Interviewer: The target is a PIN domain-containing protein from Methanomicrobiales: MNNLVIIDTNVLVSGLLNPNGKPAVIIRMMITNFLRIVLDNRIFQEYRVVLSRTKFQFSPDDIEPLLSFFKTNGLWILPPPMLLHLPDPSDLPFIELAHHTHAPVITGNRKHFPDDIIVMTPSEFLQQKSMNNTK

The starting nanobody, numbered sequentially along its chain: QVQLQESGGGLVQPGGSLRLSCAASGSTFSGALFGWYRQPPGKQREWVATILSRGLKFYADSVKGRFAISRDNAKNTVYLQMNDLKPEDTAVYYCNAFHDNKTSWGQGTQVTVSS

The two are predicted to dock like this:
Amino acid sequence: MNNLVIIDTNVLVSGLLNPNGKPAVIIRMMITNFLRIVLDNRIFQEYRVVLSRTKFQFSPDDIEPLLSFFKTNGLWILPPPMLLHLPDPSDLPFIELAHHTHAPVITGNRKHFPDDIIVMTPSEFLQQKSMNNTK
Amino acid sequence: QVQLQESGGGLVQPGGSLRLSCAASGSTFSGALFGWYRQPPGKQREWVATILSRGLKFYADSVKGRFAISRDNAKNTVYLQMNDLKPEDTAVYYCNAFHDNKTSWGQGTQVTVSS
Repeated sequence: MNNLVIIDTNVLVSGLLNPNGKPAVIIRMMITNFLRIVLDNRIFQEYRVVLSRTKFQFSPDDIEPLLSFFKTNGLWILPPPMLLHLPDPSDLPFIELAHHTHAPVITGNRKHFPDDIIVMTPSEFLQQKSMNNTK
Repeated sequence: QVQLQESGGGLVQPGGSLRLSCAASGSTFSGALFGWYRQPPGKQREWVATILSRGLKFYADSVKGRFAISRDNAKNTVYLQMNDLKPEDTAVYYCNAFHDNKTSWGQGTQVTVSS
């Protein structure tokens, strides 16, 4: 059984830029089916657009297999719309999914997200998993 | 569907090296995500390494610095170079591929590290 996660786009970017960092461990856990990504169409299209930006110089050979894996193995949800006043409207899909599914949002920037959903940095998430394994 | 065949396993002394090969057949090596897994005696299968491209590779902590995954797209082959082998590396090694919404597994190759 896979733990559900909602992944902020900056975690994917950071993990691909630094394969030795904590965000890359999250990507690895999804690729190996320890975690299952929660998606909707808005989030998936954001992934495609952002990961294709030339400034990152990601190879299509890296991006297309990864996105295909998420598309096939992800949990696709159409969350109920929420009326929220957000500093960044692009955060709305992540918040709607988190509110509906109770899955944690993994993000490099906790301050963008409200405190009525579960929000963790990659480091916090991995520390939680490590403490649970030692029990 | 991709068909996978591992080779290169065998018996080796601690500190030795082996290179595993995973030959892929079928129409679809390009665009596939490849991995190596291993199953130690009496234990569950565990992840070893994943390769998306020649430059984007991921490793389990237990093998970082000792193992290197690579791919040769012209030969439709994925490799696992295993250096500084330890008795704990003894396992059946499997490659897999994710492509076209499906995961395919090879039959496995035995690696035994013993004095």

Designer: Every structure and binding outcome here is computed rather than measured.

Interviewer: The first mutant combines L33A and L52M. The binder's Leu33 grazes target Pro65, and its Leu52 rests against target Asp62. What happens?

Designer: Computed binding drops sharply, so the starting design stays. No reliable pose emerges, leaving it unclear which change is responsible.

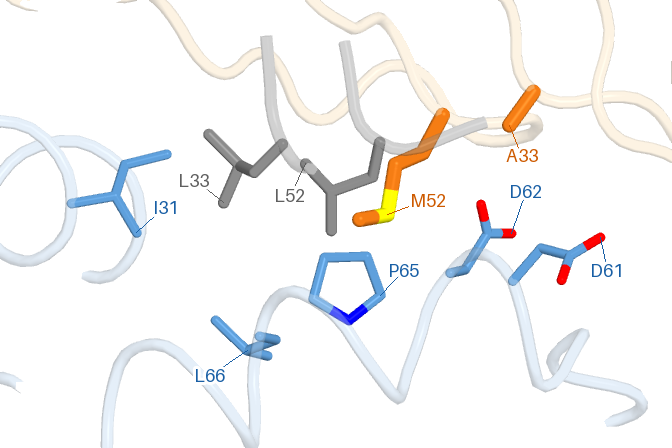
L52M and L33A near target Ile31, Asp62 and Pro65, with old side chains gray, new ones orange and target residues blue. The close-ups each come from a single predicted structure, whose polar contacts are dashed; the text counts only contacts that most of the models share.

Interviewer: What about L33I, R54K, G55R and N101G? Binder Arg54 and Gly55 have no steady contacts, while Asn101 hydrogen-bonds to target Thr72.

Designer: A predicted gain, and all four carry forward. The pose shifts, and Ile33 nestles against target Ile31, Pro65 and Phe69. Arg55 forms a salt bridge with target Asp62 and hydrogen-bonds to the Gln57 backbone, while Lys54 and Gly101 make only glancing contact. Hydrophobic packing and charge pairing are plausible causes, though neither is isolated.

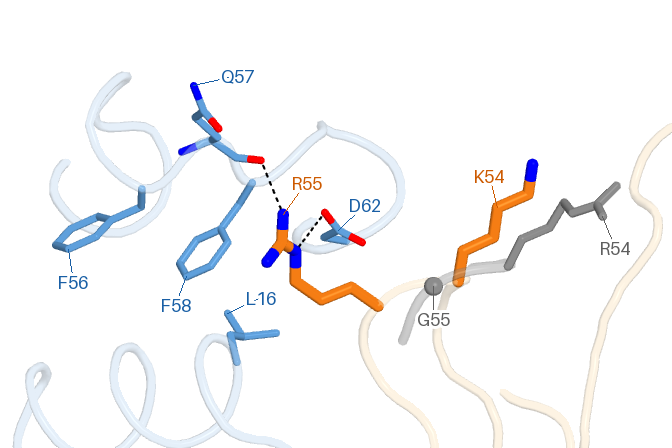
G55R and R54K beside target Gln57, Phe58 and Asp62.

Interviewer: And D100N, where the binder's aspartate brushes target Thr72?

Designer: The modelled interaction gets stronger, making this the best design so far. Asn100 has no steady partner. Removing a negative charge may help, but the contacts offer no clear explanation.

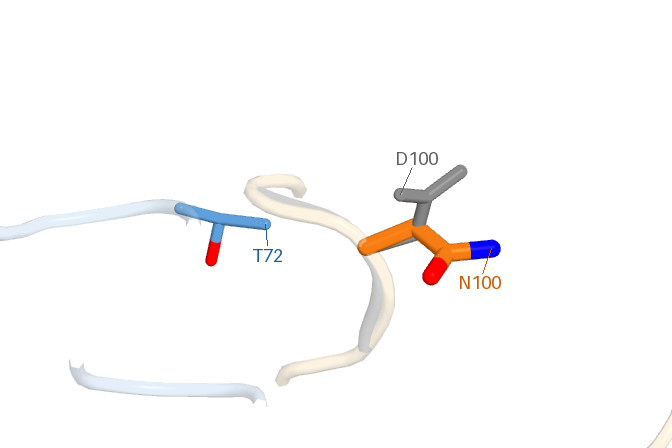
D100N near target Thr72.

Interviewer: Binder Leu52 now lies against target Ile31 and Leu66. What does L52V do?

Designer: Computed binding is about level, so leucine stays. Valine reaches those residues only lightly, suggesting that a smaller hydrophobic side chain is tolerated.

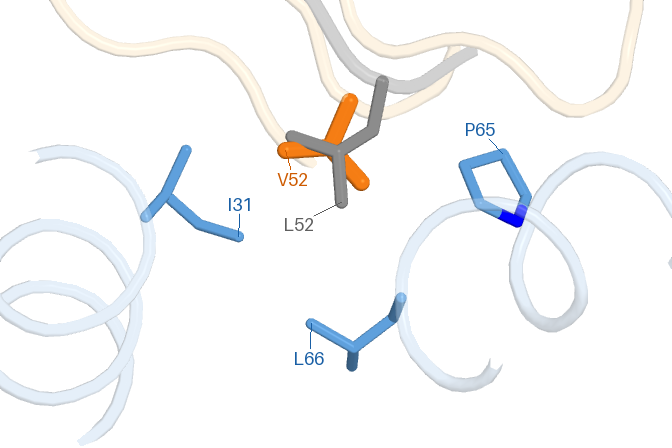
L52V facing target Ile31, Pro65 and Leu66.

Interviewer: Take G31V with L56H. Binder Gly31 skims target Pro65, and Leu56 sits against target Leu16 and Asp62.

Designer: That is a predicted loss. His56 keeps both neighbours and adds a hydrogen bond to the Leu16 backbone, while Val31 still just skims Pro65. Either change could carry the cost.

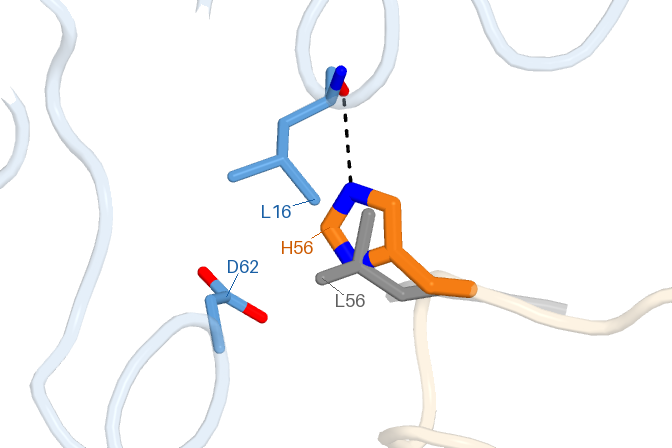
L56H beside target Leu16 and Asp62.

Interviewer: And G31E with L56W, replacing the same two residues?

Designer: The modelled interaction gets weaker. Trp56 makes that same backbone bond and also reaches target Phe58 and Ile63, while Glu31 makes little contact. Perhaps position 56 suits leucine better than a ring, or position 31 needs glycine's flexibility.

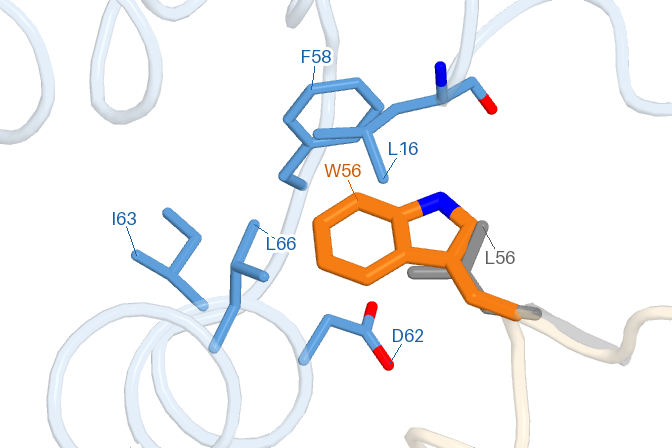
L56W among target Leu16, Phe58, Asp62 and Ile63.

Interviewer: Consider L52G, S53D, R55P and F58L. Binder Leu52 contacts target Ile31 and Leu66, and Ser53 and Arg55 both bond to target Asp62. The binder's Phe58 covers target Pro19, Ala24, Arg28 and Ile31.

Designer: This mutant is far less likely to bind, by the model, and has no dependable pose. Losing the salt bridge and placing an acid near Asp62 could both hurt, but no single change can be blamed.

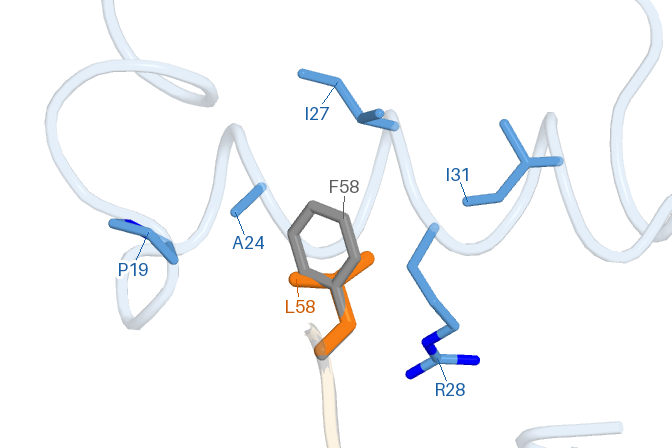
F58L, overlaid on the earlier pose, near target Pro19, Ala24, Arg28 and Ile31.

Interviewer: What about L52D alone, at the leucine touching target Ile31 and Leu66?

Designer: A large predicted loss, again without a trustworthy pose. The carboxylate would probably sit among hydrophobic residues, close to the target's negatively charged Asp61 and Asp62.

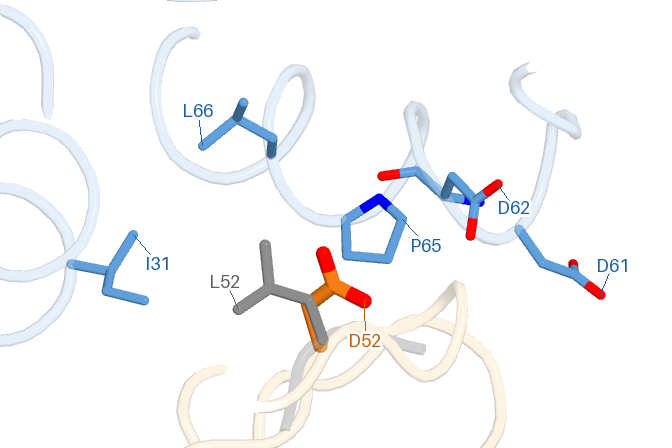
L52D, overlaid on the earlier pose, near target Ile31, Asp61, Asp62 and Leu66.

Interviewer: How do F58Y and F98D fare? Binder Phe58 covers the patch around target Ala24, and Phe98 leans on target Phe69 and Asn73.

Designer: Together they are expected to hurt. Tyr58 loses target Pro19 and Arg28, and Asp98 keeps only Phe69. Both add polarity against largely nonpolar surfaces, so either may contribute.

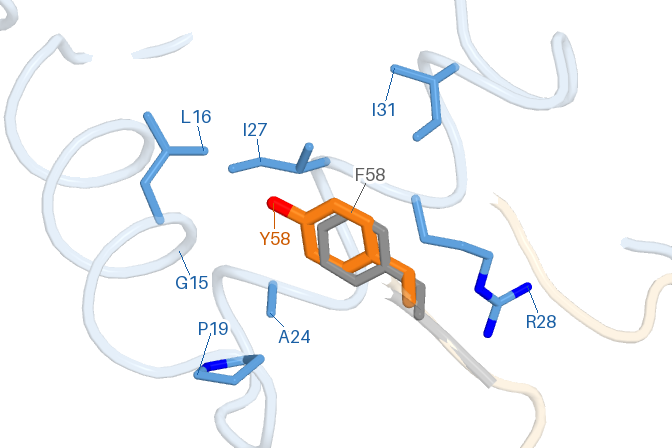
F58Y near target Pro19, Ala24, Arg28 and Ile31.

Interviewer: R55M replaces the binder arginine that bonds to target Asp62 and the Gln57 backbone. What follows?

Designer: Computed binding goes down. Met55 still touches Asp62 and hydrogen-bonds to it through its own backbone, but the salt bridge and the Gln57 bond are gone. This single change suggests arginine's charged tip matters.

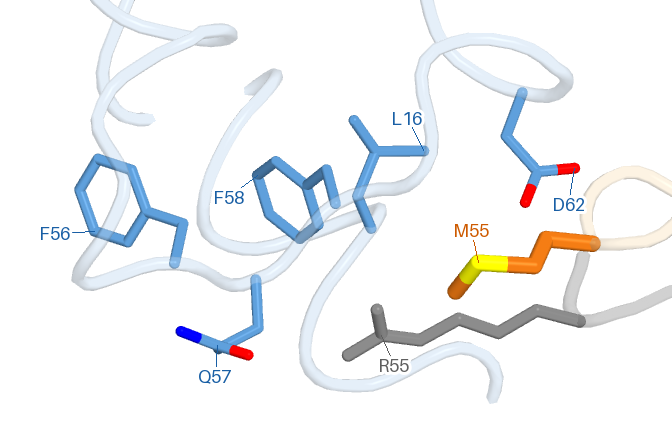
R55M beside target Gln57, Phe58 and Asp62.

Interviewer: And T103R, where the binder's threonine has no steady contact?

Designer: It is expected to help, and becomes the best design so far. Arg103 hydrogen-bonds to the backbone of target Ile31. Its reach probably supplies an anchor that threonine cannot, although some packing elsewhere loosens.

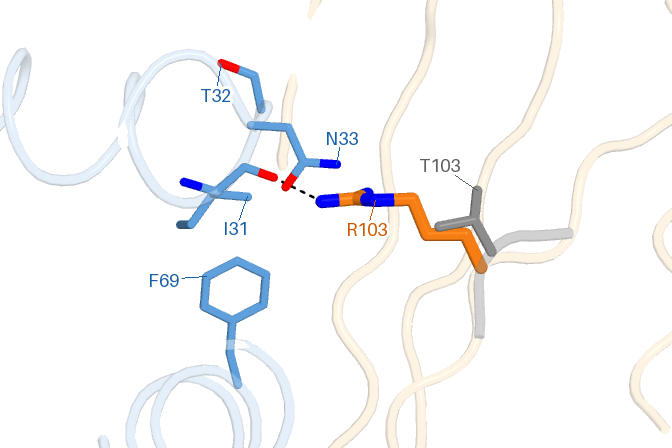
T103R near target Ile31, Thr32 and Asn33.

Interviewer: Take F58V, F98L, G101F and R103P. Binder Phe58 now touches target Pro19 and Ala24, Phe98 meets Phe69 and Asn73, Gly101 grazes Thr72, and Arg103 holds the Ile31 backbone.

Designer: The modelled interaction gets much weaker. The pose shifts, with Val58 moving to target Arg28 and Thr32 and Phe101 meeting Asn73. Leu98 and Pro103 have no steady partners, and binder Ser53 lets go of target Asp62. Losing several anchors together is the likely cause.

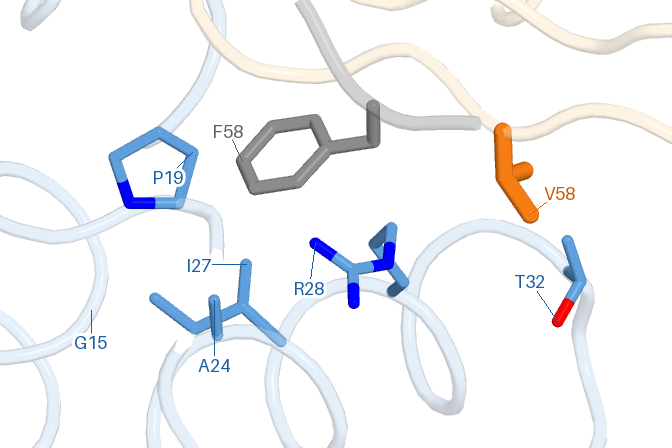
F58V near target Ala24, Arg28 and Thr32.

Interviewer: What does L52V do with Arg103 present? Binder Leu52 now only brushes its target neighbours, including Ile31, Pro65 and Leu66.

Designer: The prediction is essentially unchanged, and leucine stays. Val52 settles against target Pro65, so the two side chains again look comparable.

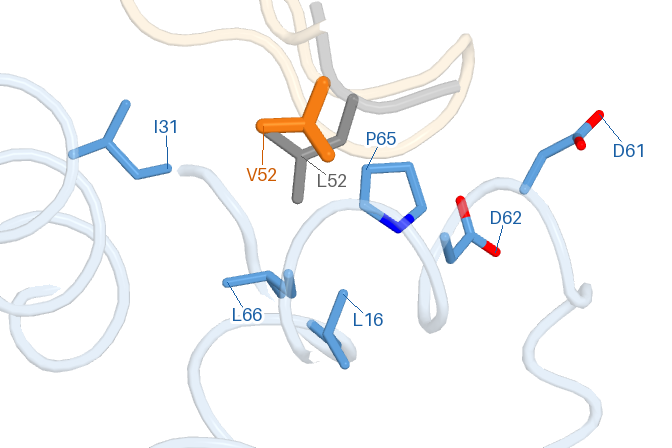
L52V facing target Ile31, Pro65 and Leu66.

Interviewer: How about G31S, R55E, L56S and F98Y? Binder Gly31 skims target Pro65, Arg55 and Leu56 engage Asp62, and Phe98 touches Phe69 and Asn73.

Designer: Computed binding falls steeply. Tyr98 gains a hydrogen bond to target Thr72, but Ser31, Glu55 and Ser56 make only faint contact. Reversing the charge opposite target Asp62 is a likely contributor, though it is not isolated.

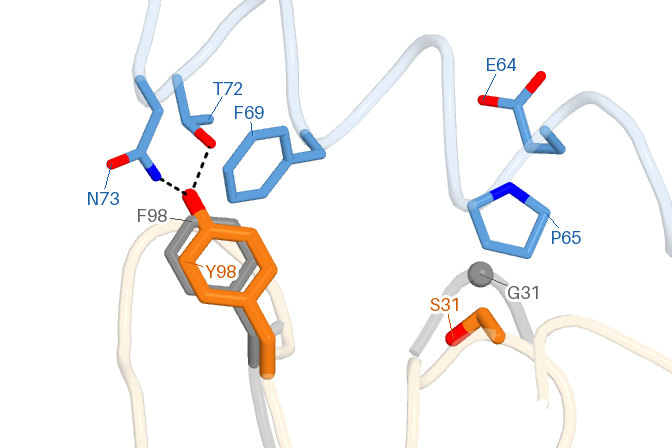
F98Y and G31S near target Pro65, Phe69 and Thr72.

Interviewer: And L52V with F58L? Binder Leu52 sits loosely by target Pro65 and Leu66, and binder Phe58 touches target Pro19 and Ala24.

Designer: This mutant is more likely to bind, by the model, and both changes are kept. Val52 fits against target Pro65 and Leu66, Leu58 meets Ala24 and Arg28, and binder Ile33 and Thr50 regain target Ile31. Since L52V alone makes little difference, F58L appears to help, at least alongside valine. Smaller side chains may let the surfaces settle together.

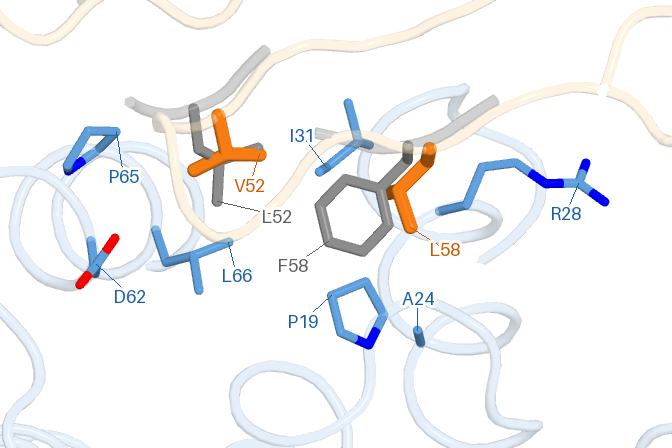
L52V and F58L near target Ala24, Arg28, Pro65 and Leu66.

Interviewer: Which design is best overall?

Designer: That one, with a confidently modelled interface and a large predicted gain over the start. It carries L33I, L52V, R54K, G55R, F58L, D100N, N101G and T103R.

Its sequence: QVQLQESGGGLVQPGGSLRLSCAASGSTFSGAIFGWYRQPPGKQREWVATIVSKRLKLYADSVKGRFAISRDNAKNTVYLQMNDLKPEDTAVYYCNAFHNGKRSWGQGTQVTVSS

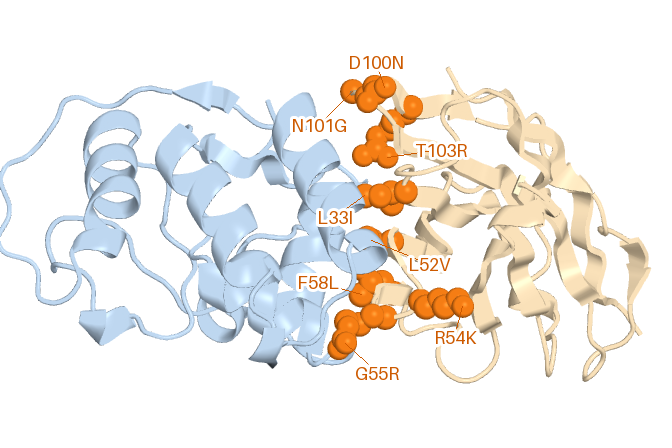
The final complex, with the target pale blue, the binder pale orange and side chains that differ from the start as orange spheres.

Interviewer: What does this target want from a binder?

Designer: The predictions favor hydrophobic packing on its helices, held by a few polar anchors. Binder Ile33 and Val52 cover target Ile31, Pro65, Leu66 and Phe69, while binder Trp47 and Leu58 cover the region around target Arg28. Binder Leu56 meets target Leu16, and Phe98 meets target Phe69, although neither is changed alone.

The best-supported anchors are binder Arg55, paired with target Asp62, and Arg103, reaching the target's Ile31 backbone. Binder Ser53 adds a hydrogen bond to Asp62, and position 100 does better with asparagine than aspartate.

The predictions argue against an acid at binder position 52 and against giving up Arg55. More tentatively, they discourage acids at 53 and 98, and replacing Gly31 and Leu56 together, even when that adds a hydrogen bond.